# Mutations in a minibinder against an OmpR/PhoB-type domain-containing protein

An arginine stands out on one helix of the target, an OmpR/PhoB-type domain-containing protein. The starting 71-residue minibinder lays leucine and proline side chains against it and meets it with a backbone hydrogen bond. All structures and outcomes here are computed predictions, plausible but untested by experiment.

Target sequence: MAQRSILIIESARGPLQAVAQNLQQTGCQVYSAQDSRDGLQKAMEFVPDVVVLSRELNDDDALDLCRSIMRNVGGETAPAILIAPTGADLSGIDDPSHDSRLAESLALDLLAQCVKTLTFRARQTHDSQSVLECHGVRLDPRFAVAEMDGVRLELTPTEFRLLQALLSRPGHVLTRNELERATGPHGKANPSESASESASRTRRIDVHIKSIRSKLNHKSVLIETVRSVGYRFREPAWNINSTR

Starting binder: SFFFGGFPLPPPSFALLAQMTDEEAEEQLEQEREEVAEGLKQGGQEPELAEKVAEIFAEDNREKLAEYKAQ

Folding the sequences together gives this model.
Amino acid sequence: MAQRSILIIESARGPLQAVAQNLQQTGCQVYSAQDSRDGLQKAMEFVPDVVVLSRELNDDDALDLCRSIMRNVGGETAPAILIAPTGADLSGIDDPSHDSRLAESLALDLLAQCVKTLTFRARQTHDSQSVLECHGVRLDPRFAVAEMDGVRLELTPTEFRLLQALLSRPGHVLTRNELERATGPHGKANPSESASESASRTRRIDVHIKSIRSKLNHKSVLIETVRSVGYRFREPAWNINSTR
Amino acid sequence: SFFFGGFPLPPPSFALLAQMTDEEAEEQLEQEREEVAEGLKQGGQEPELAEKVAEIFAEDNREKLAEYKAQ
């Protein structure tokens, strides 16, 4: 079971101590720092999945710390960085004496929700960039390298993304819409794009698949057409040593 | 899902972004920025702060891409 690691950076009197205790009780590994320098050092040392900053740090210091962490921590996958509400944000409530517990509860709920979501996304992104290999076709997304039986395949960025999508789930049929999402920024038309332009972009998937098949040469049959649905990469041939 | 729409294909690596045109790469990085900002807002962060953090994220990615290309 993977253990989440979280670094909380706040002054000694900050509101996030209850959050830290709560997260530890749920099984997270929690580190604490009381200023920006200690925070950056611990972020570099422990490489946490999530860093939580209190806005009670000076705003310029908090933004500078975000920049330093993003630049210095976590290779290609940076930790998720959250800035929690300050006590000043909570002081705008009309009756602070009875609203202080509500404000704290909202901050905790918000923080826990953000932490869970960003931690889950960071791990999903990391897992999806591992090396993919099936039937001698190999892709390394981190280095944008594709090979077939040890020989380099020269793919365009669009072709690489389409093949990556197919190899991520061998045997699974991907629709043209799903494949289109792999080729462009989020796959959605911008508001000024005409319907004709959007339809043309979607129809280009067939052209790209034909190009990939040509480059796979004798292995072109591994990309299978599923009529009226889309395309799939053939499942790996797998023999489990059977015994009785 | 938070960052990637329906089918969970992660954003391109810096190696692949370096093979794109500058316009194509910037479109990818801007989409990632927008997803970070929206995810933070849906998580309840103040919108102005969410945008500032997302922009720092995007600036870092632009710098890392430039460093990758300079290697």

That arginine is target R161, contacted by binder L9, P10 and P12 in the N-terminal loop and L16 in helix 1. Binder helix 2 passes target P185, while helix 3 lies along target L63, C66, R67 and M70. Each design mutates the reference, meaning the best binder so far, and is compared with it.

## F2Y+L9P

F2Y+L9P is a large predicted loss for binding. In the reference loop, F2 has no stable contact, while L9 rests against target R161, Q164, A165 and A182. Proline shortens that side chain and restricts the backbone, but the variant cannot be placed reliably, so the cause is uncertain.

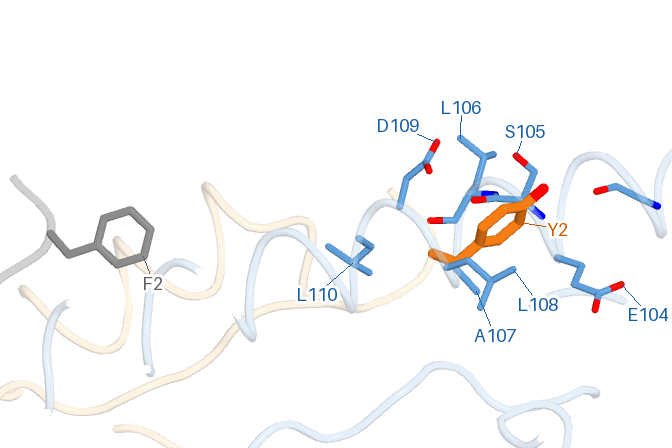
F2Y overlaid on the reference pose near target E104 to L110, with the old side chain gray, the new one orange and target residues blue. Dashes in these pictures mark polar contacts in a single prediction; the text follows the consensus of the predictions, so the two can differ.

## Q28E+Q31L

The Q28E+Q31L variant's predicted engagement with the target remains about steady. On helix 2, E28 settles against target P185, and L31 keeps P185 while exchanging H186 for K188. The pose shifts and binder E35 forms a salt bridge with target K188, without evident benefit. The reference is unchanged.

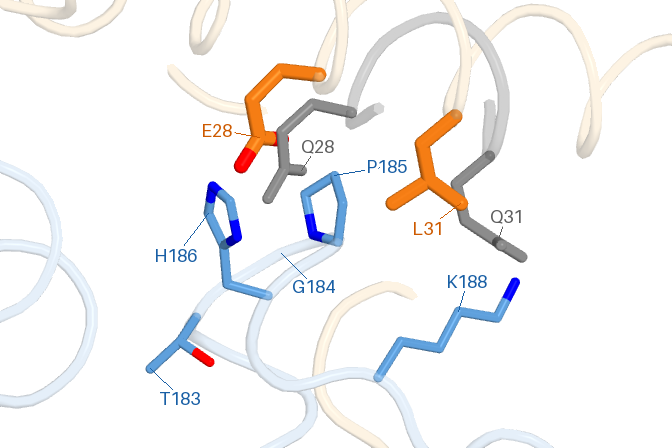
Q28E+Q31L beside target P185, H186 and K188.

## F7S+E63D

In silico, F7S+E63D should raise affinity for the target. Loop residue 7 trades nonpolar contact with target A165 and L174 for a hydrogen bond to the R181 backbone, while residue 63 in helix 3 loses its salt bridge to target R71. In the shifted pose, binder G6 and Q19 hydrogen-bond to target R181 and A144 respectively, and binder P8 meets target A182. The small serine may let the loop sit closer, although its effect is not isolated. Both mutations are carried forward.

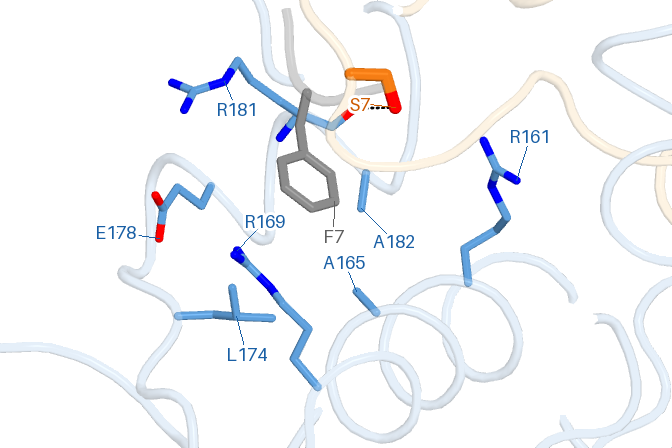
F7S among target A165, L174, R181 and A182.

## L17D+V53F

The L17D+V53F variant is predicted to bind far worse. Neither L17 in helix 1 nor V53 in helix 3 consistently touches the target, and the variant has no dependable pose. Contacts offer no explanation, though added charge or bulk might disturb the binder's own fold.

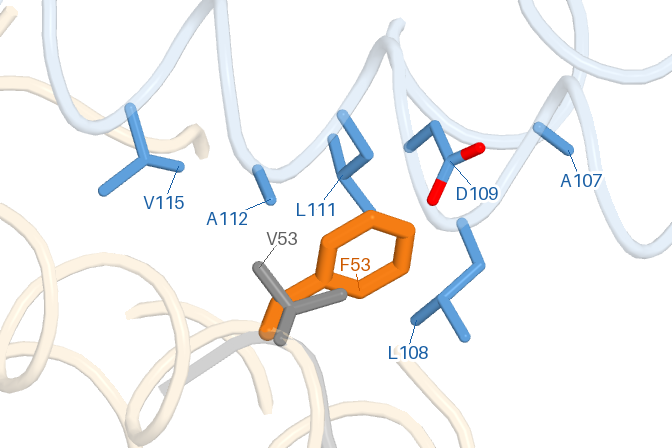
V53F overlaid on the reference pose near target L108, L111 and A112.

## A15Y+G43Q

The A15Y+G43Q variant's modelled affinity decreases sharply. In the reference, A15 in helix 1 sits against target F143, and G43 in helix 2 has no lasting contact. Both replacements need more room, but without a credible pose, crowding remains a conjecture.

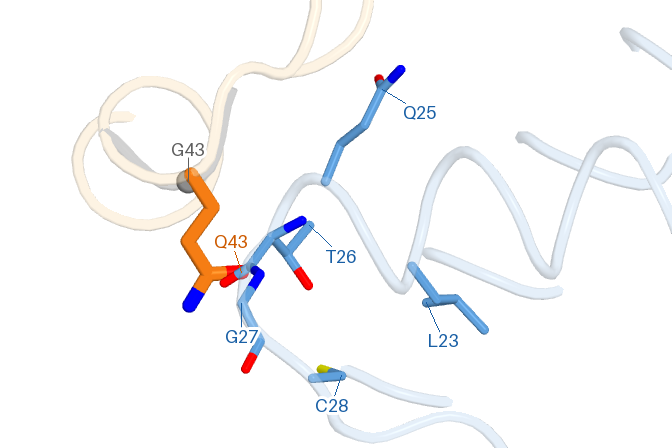
G43Q overlaid on the reference pose near target Q25, T26 and G27.

## S13W+G43L

Compared with the reference, S13W+G43L produces much looser predicted binding. Loop residue S13 hydrogen-bonds to the backbone of target P141 and touches R142. Tryptophan removes the serine hydroxyl, and leucine removes glycine's backbone freedom. Either could matter, as the variant's placement is unresolved.

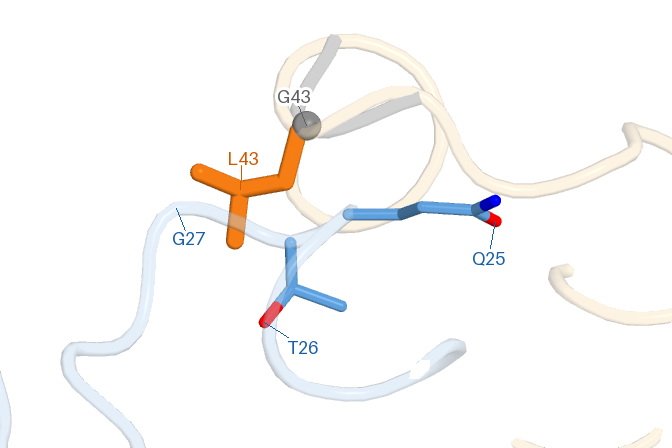
G43L overlaid on the reference pose near target Q25, T26 and G27.

## P8V+L9Y

P8V+L9Y amounts to a large loss for computed binding. The reference loop holds P8 against target R181 and A182, with L9 seated alongside. Valine relaxes a rigid backbone and tyrosine may overfill the leucine's site, although no trustworthy pose confirms either idea.

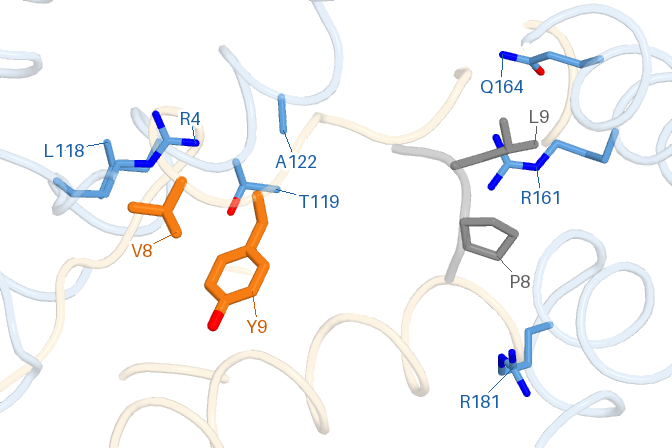
P8V+L9Y overlaid on the reference pose near target R161, Q164 and R181.

## Q31Y+F57Y

With Q31Y+F57Y, modelled engagement with the target likely intensifies. Y31 in helix 2 retains target G184 and P185 and adds K188. In helix 3, F57 has no stable contact in the reference, whereas Y57 lies against target M70 and F120 and hydrogen-bonds to the P79 and I81 backbones. The pose shifts, adding hydrogen bonds from binder G43 to target Q113 and binder N61 to target Q124. Tyrosine plausibly suits surfaces that mix nonpolar side chains with exposed backbone. The mutations share the credit and enter the reference.

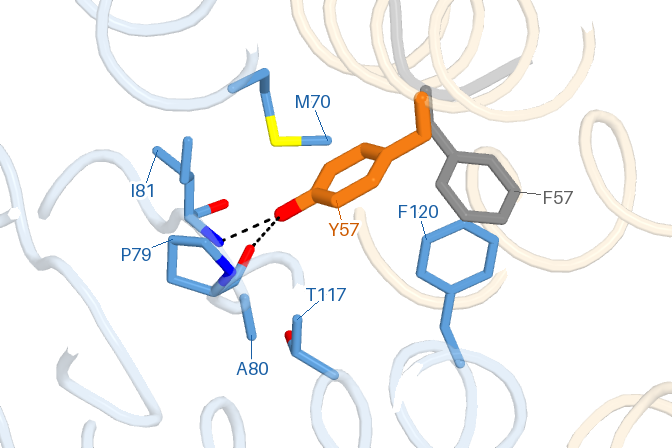
F57Y near target M70, P79, I81 and F120, with the old binder overlaid on the new pose.

## Y31W+N61R

In silico, Y31W+N61R should leave affinity about the same. Binder W31 keeps only target P185, and residue 61 in helix 3 gives up its bond to target Q124 to graze E76. New hydrogen bonds in the shifted pose, from binder F14 and K64 to target E76 and M70, may compensate. Neither mutation is kept.

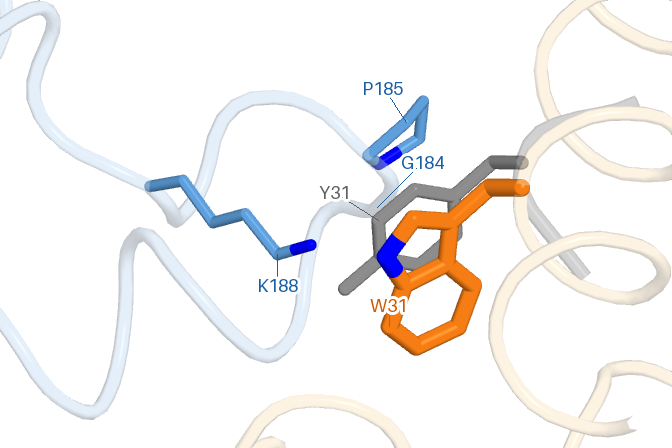
Y31W beside target G184, P185 and K188.

## G6S+G43E

The G6S+G43E variant is expected to bind worse. Loop residue 6 still hydrogen-bonds to target R181, but residue 43 exchanges its backbone bond to target Q113 for contact with K116. Binder Y57 and N61 also lose their bonds to target P79 and Q124, suggesting a disturbance that spreads to helix 3.

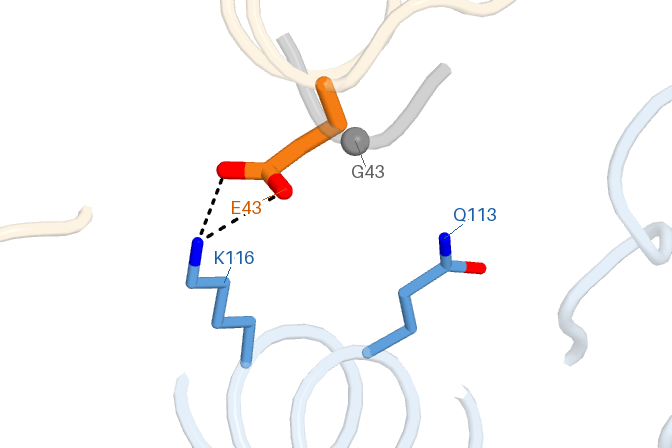
G43E beside target Q113 and K116.

## D60W+N61R

Relative to the reference, D60W+N61R produces tighter predicted binding. On helix 3, D60 touches only target M70. W60 also hydrogen-bonds to the M70 backbone and spreads across target loop residues G74, T77 and A78, as suits a broad ring with a donor NH. Binder R61 loses the bond to target Q124 and finds no stable partner. As the pose shifts, binder P10 gains target T125 and S128, while the bonds to target Q113 and P79 disappear. The contacts point to tryptophan without isolating it, and both mutations are carried forward.

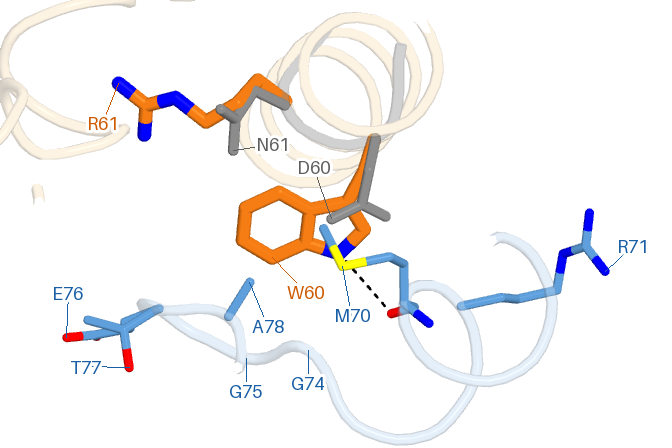
D60W+N61R beside target M70, G74, T77 and A78.

## F3Q+P10L

F3Q+P10L is a predicted loss for binding. In the loop, residue 3 loses only a glancing contact with target R121. L10 preserves the backbone bond to target R161 but moves from T125 and S128 to Q124. Proline's shape may fit this surface better, though F3Q could also contribute.

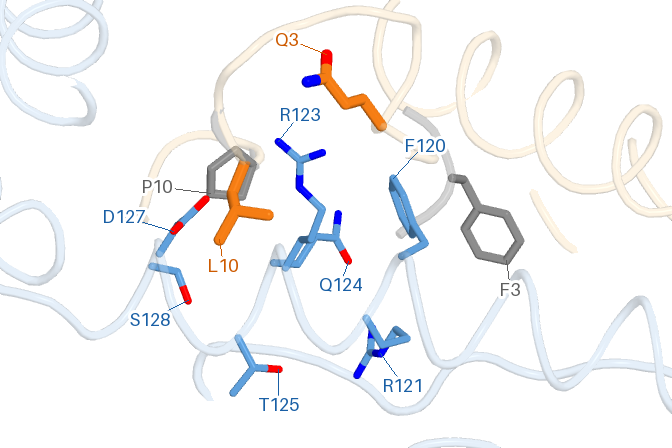
F3Q+P10L near target R121, Q124, T125 and S128.

## P10R+P12I

The P10R+P12I variant's computed affinity decreases greatly. Binder I12 still contacts target R161, but R10 loses the backbone bond and merely brushes target D127, R161 and S168. The pose shifts, and binder S7 and P8 release target R181 and A182, which new contacts elsewhere do not offset. The prolines may preorganize the loop, and a positive charge near target R161 may be unwelcome.

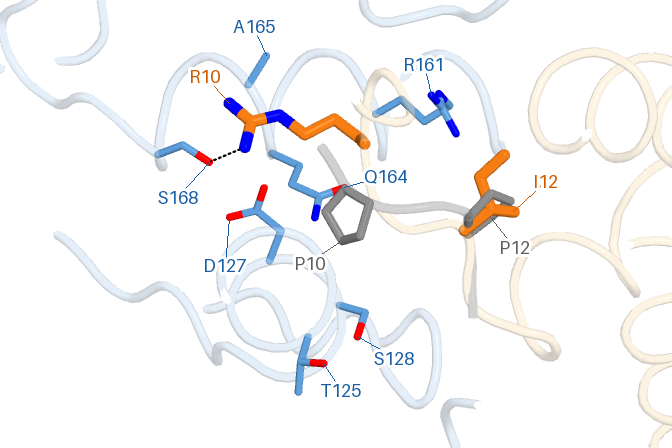
P10R+P12I near target D127, R161 and S168.

## L9D+E35F

The L9D+E35F variant is predicted to bind much worse. Binder D9 leaves the leucine's site and only grazes target A182, while S7 and P8 lose their hold as the pose shifts. In helix 2, F35 forfeits the salt bridge to target K188. Aspartate probably cannot replace leucine's nonpolar packing, even with an arginine nearby.

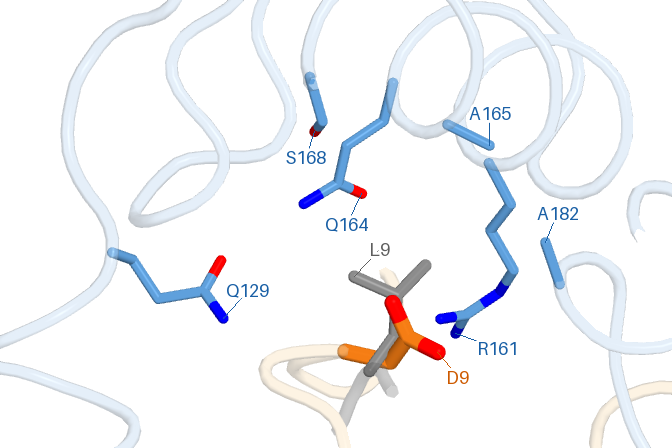
L9D among target R161, Q164, A165 and A182.

## F2Y+W60N

F2Y+W60N should not appreciably alter affinity in silico. Binder N60 keeps the packing and backbone hydrogen bond with target M70 but no longer covers the adjacent loop. Binder residue 2 exchanges its backbone bond to target R121 for contacts with M70, A80 and I81. Either the amide preserves what matters at position 60 or Y2 compensates. The reference stands.

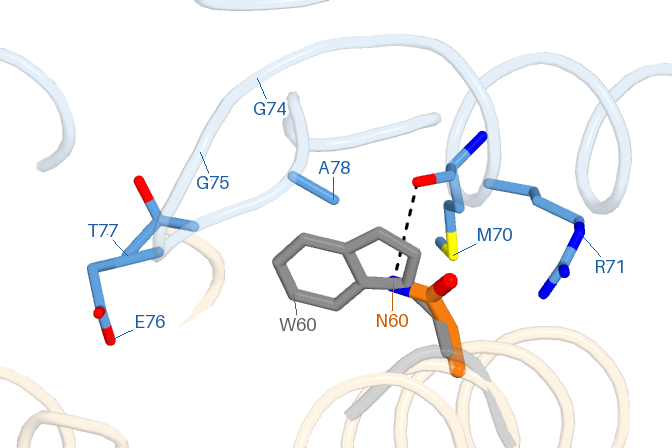
W60N beside target M70, G74, T77 and A78.

## E35Q+G43N

The E35Q+G43N variant is expected to bind about as well as the reference. Binder Q35 loses the salt bridge to target K188, while N43 settles against target C114 and L118. The bridge therefore appears replaceable, and position 43 can accept a side chain in this setting. Neither mutation is retained.

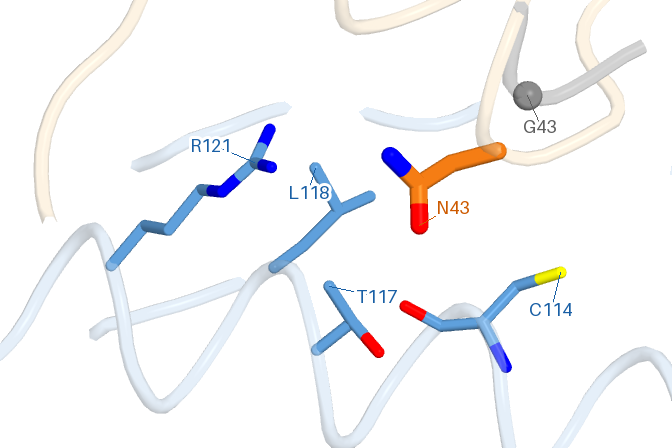
G43N beside target C114 and L118.

## F2Y+L9P on the current reference

With F2Y+L9P, predicted affinity is now roughly maintained. Binder P9 only skims the leucine's site, and S7 and P8 lose their contacts, but Y2 moves onto target A165, S168 and A182. Tyrosine may stand in for leucine. The same pair fares far worse on the starting binder, so the accumulated mutations seem to cushion it. The reference is unchanged.

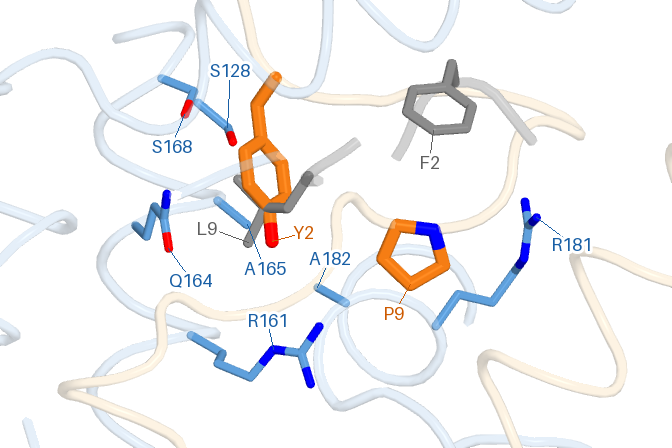
F2Y+L9P near target R161, A165, S168 and A182, with the old binder overlaid on the new pose.

## L9P+W60D

Against the reference, L9P+W60D produces looser modelled binding. Binder P9 retains only target A182, and S7 and P8 again disengage. D60 still touches target M70 but loses the neighboring loop and the backbone hydrogen bond, consistent with a carboxylate's inability to donate one. The costs of the two mutations cannot be separated.

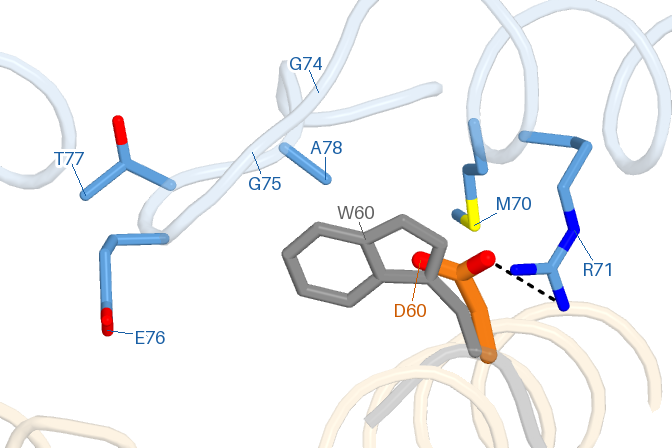
W60D beside target M70, G74, T77 and A78.

## F7S+Q31Y+F57Y+D60W+N61R+E63D

The best design combines F7S+E63D, Q31Y+F57Y and D60W+N61R. It is predicted to bind far better than the starting binder, and its interface is modelled with confidence.

Final binder: SFFFGGSPLPPPSFALLAQMTDEEAEEQLEYEREEVAEGLKQGGQEPELAEKVAEIYAEWRRDKLAEYKAQ

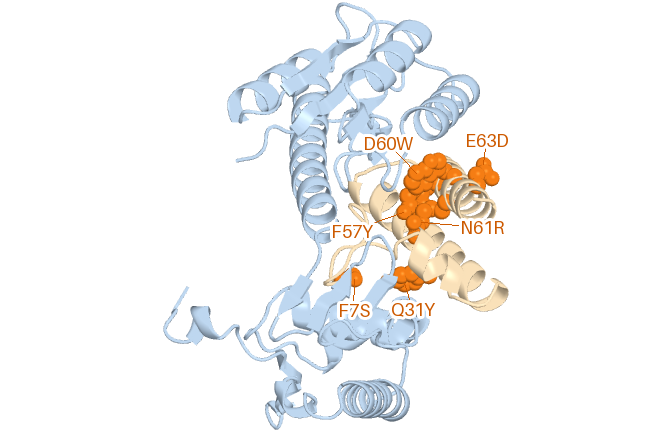
The whole final complex, with the target pale blue, the binder pale orange and side chains that differ from the start as orange spheres.

The predictions favor a binder loop fitted closely around target R161, R181 and A182: a small hydrogen-bonding residue at 7, leucine at 9, and prolines at 8, 10 and 12. Binder S13, A15 and L16 extend this patch over target P141 to A144. In helix 2, tyrosine at 31 covers target P185, and tryptophan appears tolerated.

Along helix 3, the favored design has nonpolar I56 against target L63, C66 and R67, tyrosine at 57 against target M70, and a side chain at 60 that can donate a hydrogen bond to the M70 backbone. Tryptophan serves, as does asparagine alongside F2Y. Binder R61 and D63 make no stable contact and may be passengers.

The predictions generally disfavor replacing the loop prolines, putting aspartate or tyrosine at 9, or putting proline there without compensation. Designs with bulky residues at 13, 15 or 53, or a charge at 17, also fare poorly, and of the replacements for G43 only asparagine appears in a design that matches its reference. Because every mutation is tested with a partner, these cautions apply most firmly to the pairs.